An arginine on one strand of the target, long and positively charged, lies between a valine and a short helix bearing a serine and a glutamate. The target is the MJ1316 RNA cyclic group end recognition domain-containing protein from unclassified Euryarchaeota, possibly just one domain of it, and the binder is a nanobody. Every structure and every effect on binding described here is computed rather than measured.

Target sequence: MRGTMRRTAREVLNGLRWGGEDRLPLATLWYRDRARPEGVRVIRGSEITGLERRYFTTVSGRLPYYKIERIECAGEVVFDR

Starting nanobody: QVKLQESGGGLVQPGESLTLSCAVSVRIDDSFDDGWYRQAPGKQREMVASIFGNGETVYLDSVKGRFTVSRDNTKNTVKLQMNSLKPEDTAIYYCNAFETRSRYANDYWGQGTQVTVSS

In silico complex, binder last:
Amino acid sequence: MRGTMRRTAREVLNGLRWGGEDRLPLATLWYRDRARPEGVRVIRGSEITGLERRYFTTVSGRLPYYKIERIECAGEVVFDR
Amino acid sequence: QVKLQESGGGLVQPGESLTLSCAVSVRIDDSFDDGWYRQAPGKQREMVASIFGNGETVYLDSVKGRFTVSRDNTKNTVKLQMNSLKPEDTAIYYCNAFETRSRYANDYWGQGTQVTVSS
Repeated sequence: MRGTMRRTAREVLNGLRWGGEDRLPLATLWYRDRARPEGVRVIRGSEITGLERRYFTTVSGRLPYYKIERIECAGEVVFDR
Repeated sequence: QVKLQESGGGLVQPGESLTLSCAVSVRIDDSFDDGWYRQAPGKQREMVASIFGNGETVYLDSVKGRFTVSRDNTKNTVKLQMNSLKPEDTAIYYCNAFETRSRYANDYWGQGTQVTVSS
């Protein structure tokens, strides 16, 4: 199975939120955003209020997981597309 | 370079209140997410309260209804009102500022202020 050796962004975010003490608020997400000059925007994990099947919910809206390019937590890369 | 300085910590009895304040060395605005985190000995740092650039707030479940975060962008301060304090609230409290407009994800922390609630 393709995800067995490499976790998806959704699996990583759920692991940070539910896999022990909640570490999601310490995470940083780089999210693809063609409207930004550098093509990405940065999302603080504390903004995430919901983790659904196809998208995650932030304080400013719902965003699809597939546009997450990179996740860091406590200075470590935990997801990189 | 952003610098943060916390104040307002101390030793209190259960049920008492404290106000923590964080002075931020630059003008904070809607491009910053701010917040308070805490760390007790032997535990991981945890988010207590955040206030985002759009003004929305989120709280750790165990402090909801007791703690209130606020931000005064004209005075460059972030405050945490802590009511009905409990021994489990004992920790070093850190102010955090996170710059949302930079692809570098600049994340700034204060030195911390101790809050101790007698058991």

Residues are numbered sequentially along each chain, not by an antibody scheme. Every edit is made in the nanobody, and each design is compared with the reference, the best design so far.

Q: Phe98 in CDR3 rests against the target's Thr28, Val42 and Arg44. What follows from changing phenylalanine 98 to methionine?

A: Predicted affinity falls sharply, and no reliable pose emerges. Methionine is also hydrophobic, but its flexible chain probably cannot replace a flat ring lying across these strand residues.

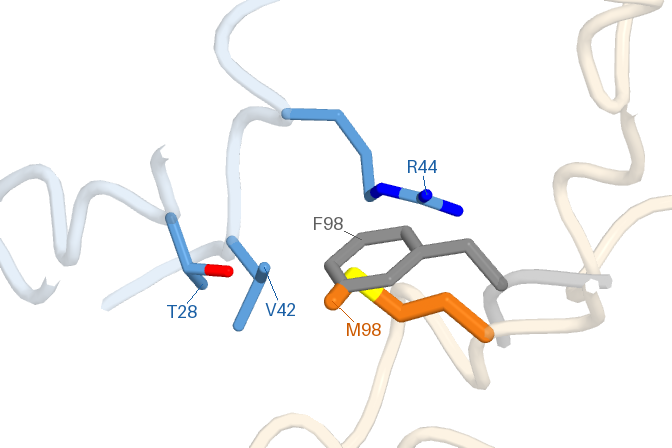
Phenylalanine 98 to methionine by the target's Thr28, Val42 and Arg44, with the old side chain gray, the new one orange and target residues blue. In every panel, a dashed line is a polar contact in that particular model; the text goes by what most predictions agree on, which may be fewer bonds.

Q: Asn96 in CDR3 only grazes the target's Arg44. What does asparagine 96 to alanine do?

A: Computed binding goes far down, and the nanobody cannot be placed with confidence. So slight a contact does not explain the loss.

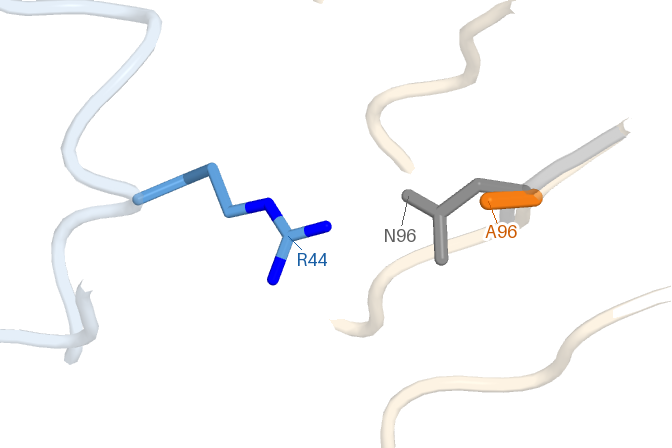
Asparagine 96 to alanine, overlaid on the earlier pose, near the target's Arg44.

Q: Asp33 in CDR1 sits close to the target's Glu47, and both are negative. How does aspartate 33 to leucine fare?

A: It is far inferior by the score, with no dependable pose. Removing the like charge is evidently not enough, perhaps because leucine offers the glutamate no polar partner.

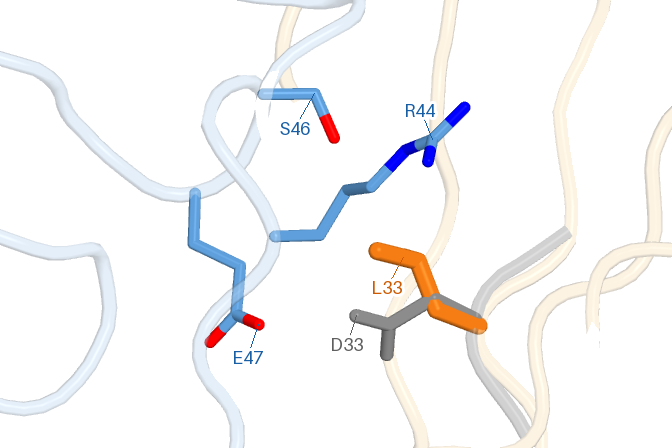
Aspartate 33 to leucine beside the target's Arg44, Ser46 and Glu47.

Q: Phe52 in CDR2 lies against the target's Ser46, Glu47 and Val59, while Phe98 covers its strand residues. What comes of phenylalanine 52 to tryptophan with phenylalanine 98 to tryptophan?

A: This is a much poorer predicted binder, and its position is uncertain. The larger rings may crowd the interface, though either edit could be responsible.

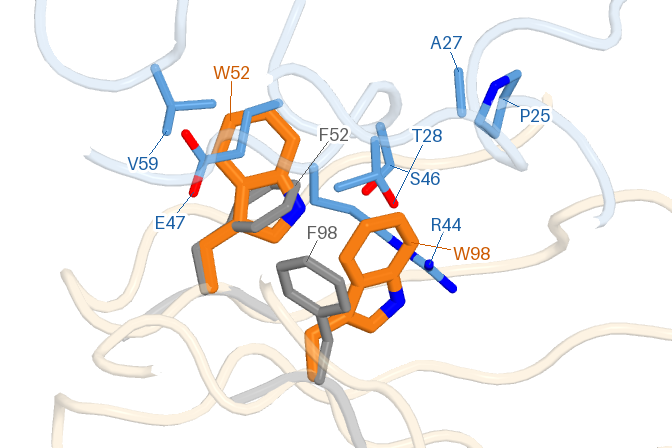
Tryptophans at 52 and 98, overlaid on the earlier pose, with target residues including Thr28, Arg44, Glu47 and Val59.

Q: Ser50 in CDR2 just brushes the target's Ser46, as Asn96 does the target's Arg44. What about serine 50 to arginine with asparagine 96 to arginine?

A: Predicted affinity falls a long way, and no credible complex forms. Two long, positive side chains near the target's Arg44 could bring both crowding and repulsion.

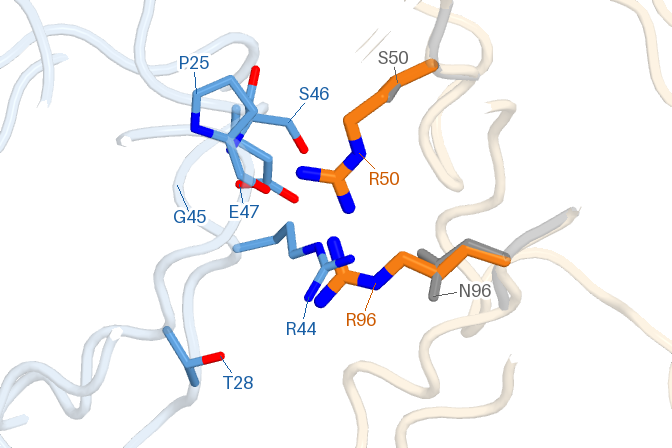
Arginines at 50 and 96, overlaid on the earlier pose, with target residues including Arg44, Ser46 and Glu47.

Q: The reference still has Asp33 facing the like charge of the target's Glu47. What happens with aspartate 33 to tyrosine?

A: Computed binding goes up, and this design becomes the reference. Tyr33 lies against the target's Arg44 and Glu47 and hydrogen-bonds to the glutamate. Elsewhere, the framework's Gln44 and Trp109 gain contact with the target's Glu21 and Leu26, respectively. Tyrosine and leucine both remove the charge, so the difference probably lies in tyrosine's flat ring and hydrogen-bonding hydroxyl.

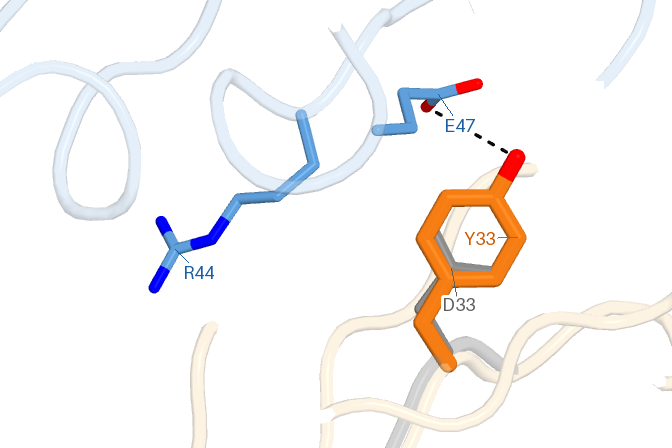
Aspartate 33 to tyrosine with the target's Arg44 and Glu47.

Q: Thr100 in CDR3 makes only glancing contact with the target's Val42. What is the effect of threonine 100 to isoleucine?

A: The design is far inferior by the score and has no trustworthy pose. A hydrophobic side chain seems a natural neighbour for valine, and the contacts leave this result unexplained.

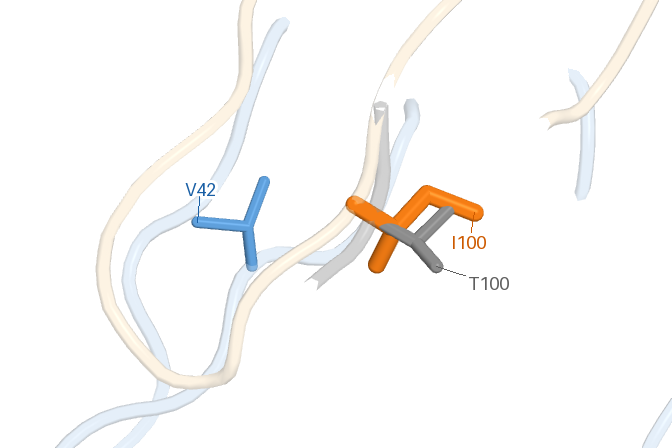
Threonine 100 to isoleucine, overlaid on the earlier pose, near the target's Val42.

Q: Phe52 meets the target's helix and Val59, and Thr100 skims the target's Val42. How do phenylalanine 52 to leucine and threonine 100 to valine fare together?

A: Predicted affinity falls steeply from that of the Tyr33 reference, with no settled pose. Both edits are chemically modest, and their effects cannot be separated here.

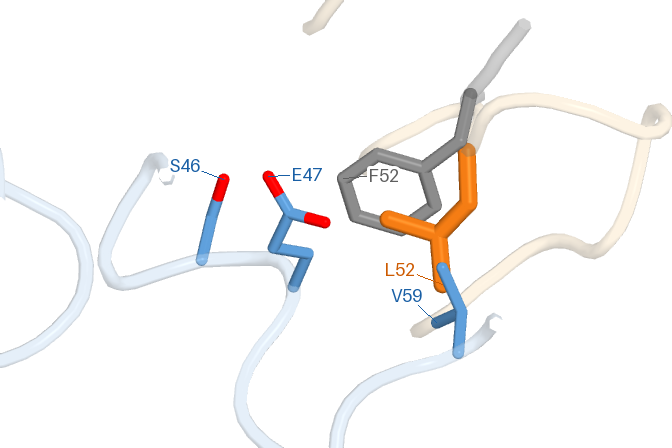
Phenylalanine 52 to leucine, overlaid on the earlier pose, by the target's Ser46, Glu47 and Val59.

Q: Tyr33 hydrogen-bonds to the target's Glu47, which Phe52 also touches. What results from tyrosine 33 to tryptophan with phenylalanine 52 to leucine?

A: The pair gives a much poorer predicted binder that cannot be docked reliably. Tryptophan lacks tyrosine's hydroxyl, but the leucine could equally account for the loss.

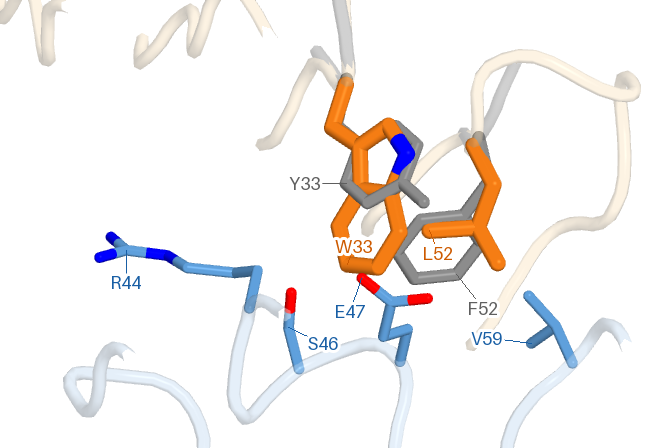
Tryptophan 33 and leucine 52, overlaid on the earlier pose, with the target's Arg44, Ser46, Glu47 and Val59.

Q: Phe98 spans the target's Thr28, Val42 and Arg44. What does phenylalanine 98 to proline bring?

A: Computed binding goes down heavily, leaving the pose in doubt. Proline has little reach and no backbone NH, so it may both lose the contact and distort the base of CDR3.

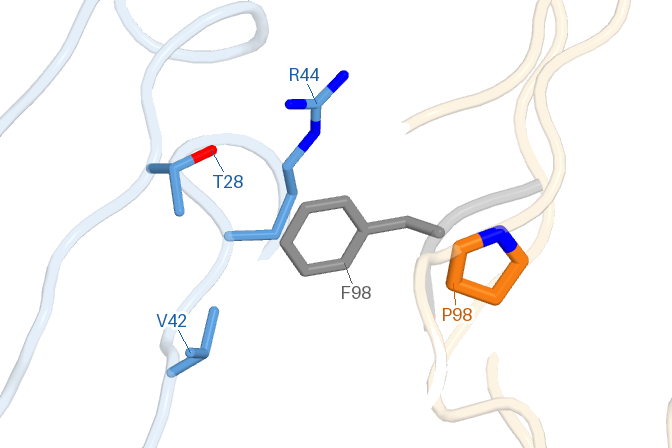
Phenylalanine 98 to proline, overlaid on the earlier pose, by the target's Thr28, Val42 and Arg44.

Q: Phe52 contacts the target's Ser46, Glu47 and Val59. What does phenylalanine 52 to leucine do alone?

A: It is far inferior by the score, again without a reliable pose. On this reference the leucine suffices to cause a loss, so the two paired designs containing it say little about their other edits. The smaller side chain may give too little contact in these surroundings.

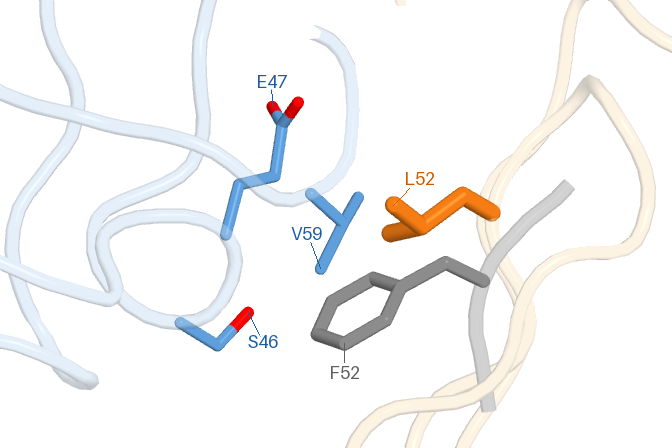
Phenylalanine 52 to leucine beside the target's Ser46, Glu47 and Val59.

Q: Asp107 in CDR3 forms a salt bridge with the target's Arg44, and Thr100 lightly touches the target's Val42. What follows from threonine 100 to valine with aspartate 107 to glutamate?

A: Predicted affinity falls greatly, and no convincing pose is found. Glutamate keeps the charge, but its extra carbon might misalign the bridge. The valine's share is unknown.

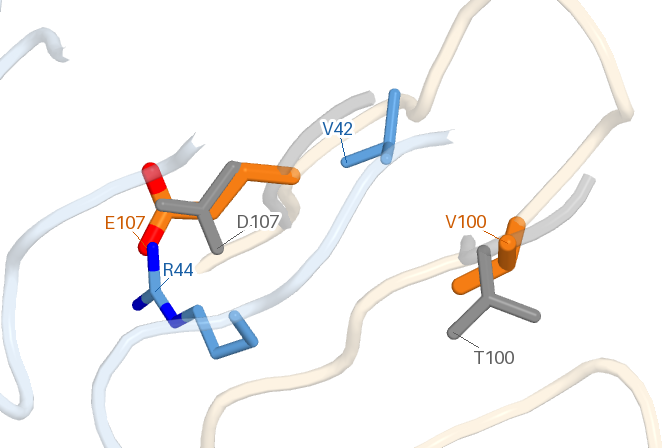
Valine 100 and glutamate 107, overlaid on the earlier pose, with the target's Val42 and Arg44.

Q: Ser50 hardly reaches the target's Ser46, and Ser102 in CDR3 hardly reaches the target's Val42. What about serine 50 to asparagine with serine 102 to glycine?

A: This is a better predicted binder, and both edits pass into the reference. Asn50 touches and hydrogen-bonds to the target's Ser46, while Gly102 skims its Glu38, Val40 and Val42. The nanobody's Thr100 now rests on Val42 and its Arg103 on Val40, though its Ala105 leaves the target's Trp30. Asparagine's longer reach and glycine's freedom to reshape the loop may both help, but neither edit is tested alone.

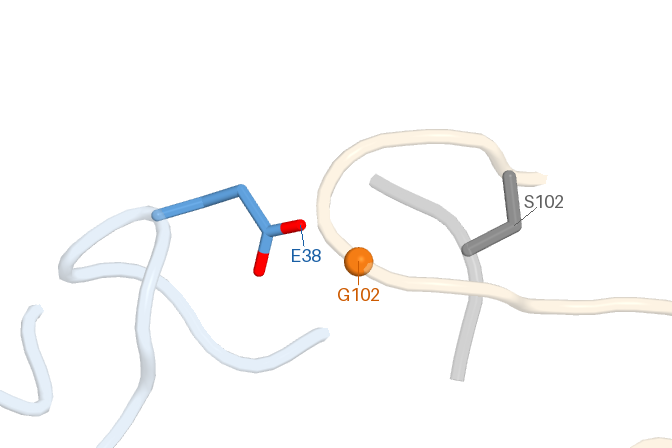
Serine 102 to glycine near the target's Glu38.

Q: In this reference, Phe98 still covers the target's Thr28, Val42 and Arg44. How does phenylalanine 98 to valine compare?

A: Computed binding goes far down. Val98 reaches only Arg44, and the interface rearranges. The nanobody's Phe52 and Asn96 also engage that arginine, and its Tyr33 hydrogen-bonds to the target's Val42 backbone. However, Tyr33 loses packing against the target's Glu47, Asn50 loses packing against Ser46, and the framework's Gln44 loses a backbone hydrogen bond to Glu21. Valine seems too short to span the strands, and the new contacts do not compensate.

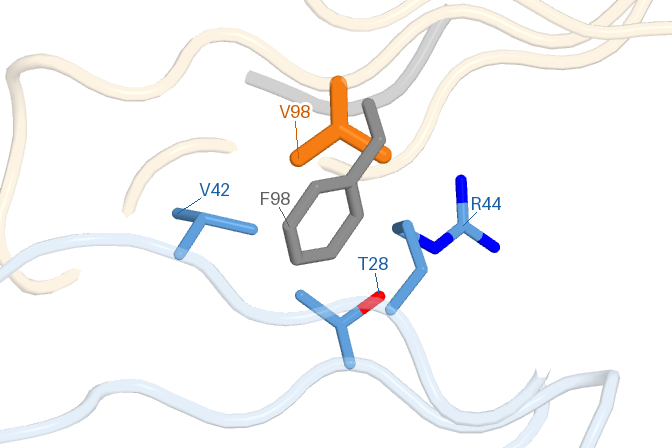
Phenylalanine 98 to valine by the target's Thr28, Val42 and Arg44, with the old binder overlaid on the new pose.

Q: Phe52 lies on the target's helix and Val59, and Asp107 pairs with the target's Arg44. What comes of phenylalanine 52 to leucine with aspartate 107 to lysine?

A: The design is far inferior by the score, with no secure pose. Lysine puts a positive charge where the salt bridge needs a negative one, a plausible cause, though it is not isolated.

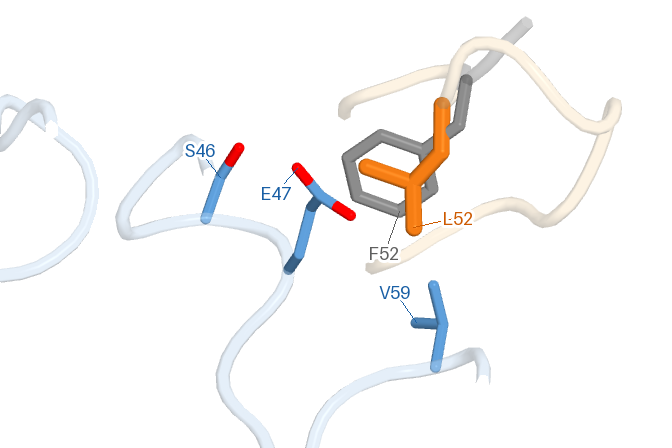
Phenylalanine 52 to leucine, overlaid on the earlier pose, near the target's Ser46, Glu47 and Val59.

Q: With Asn50 and Gly102 present, Phe52 touches the target's Ser46, Glu47 and Val59, and Thr100 rests on the target's Val42. What do phenylalanine 52 to leucine and threonine 100 to valine do here?

A: Predicted affinity rises, and both edits are kept. Leu52 and Val100 retain their predecessors' partners, while the nanobody's Gln44 and Ala105 lose packing against the target's Glu21 and Val42, respectively. The same pair fares far worse without Asn50 and Gly102, so its effect depends on context. Perhaps Asn50 steadies CDR2 enough to allow leucine, and valine suits position 100 once the loop brings it against the target's Val42.

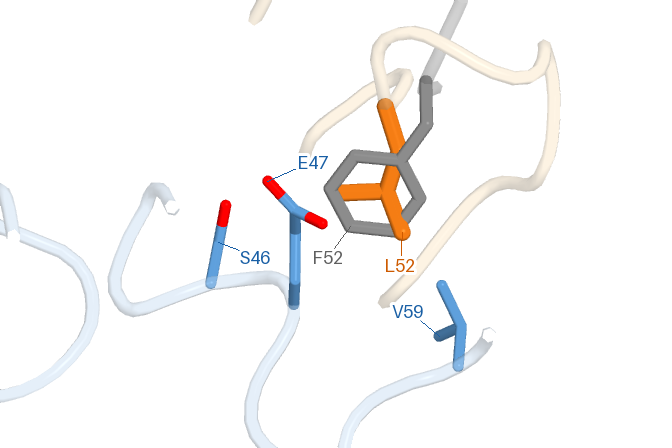
Phenylalanine 52 to leucine against the target's Ser46, Glu47 and Val59.

This design is the best overall, with a confidently modelled interface, and is far superior to the start by the score. It carries Tyr33, Asn50, Leu52, Val100 and Gly102.

Final nanobody: QVKLQESGGGLVQPGESLTLSCAVSVRIDDSFYDGWYRQAPGKQREMVANILGNGETVYLDSVKGRFTVSRDNTKNTVKLQMNSLKPEDTAIYYCNAFEVRGRYANDYWGQGTQVTVSS

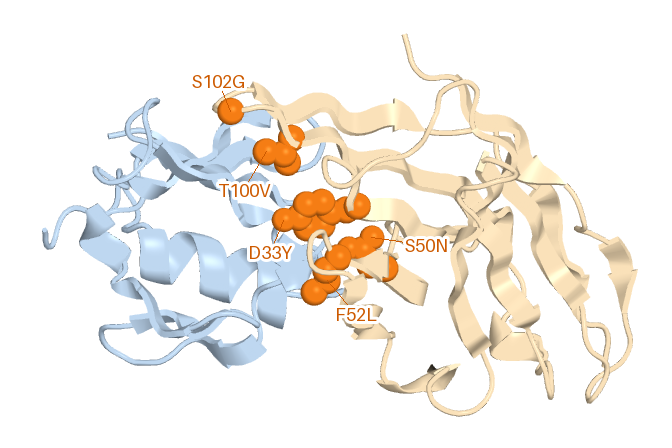
The final complex, with the target pale blue, the nanobody pale orange and the side chains that differ from the start as orange spheres.

The predictions favor a binder that surrounds the target's Arg44, with phenylalanine at 98 spanning the strands, aspartate at 107 for the salt bridge and tyrosine at 33 also hydrogen-bonding to the target's Glu47. They favor asparagine at 50, facing the target's Ser46, together with glycine at 102. Only with that pair present do leucine at 52 and valine at 100 improve on the reference. The unedited framework residues Tyr37, Lys43, Gln44, Met47 and Trp109 hold the target's loop from Glu21 to Leu26, and the nanobody's Arg103 makes a backbone hydrogen bond to the target's Trp30.

The predictions argue against methionine, proline or valine at 98, aspartate or leucine at 33, alanine at 96 and isoleucine at 100. Tryptophans at 33, 52 or 98, arginines at 50 and 96, and replacements for Asp107 also look unfavorable, though that evidence comes only from paired edits.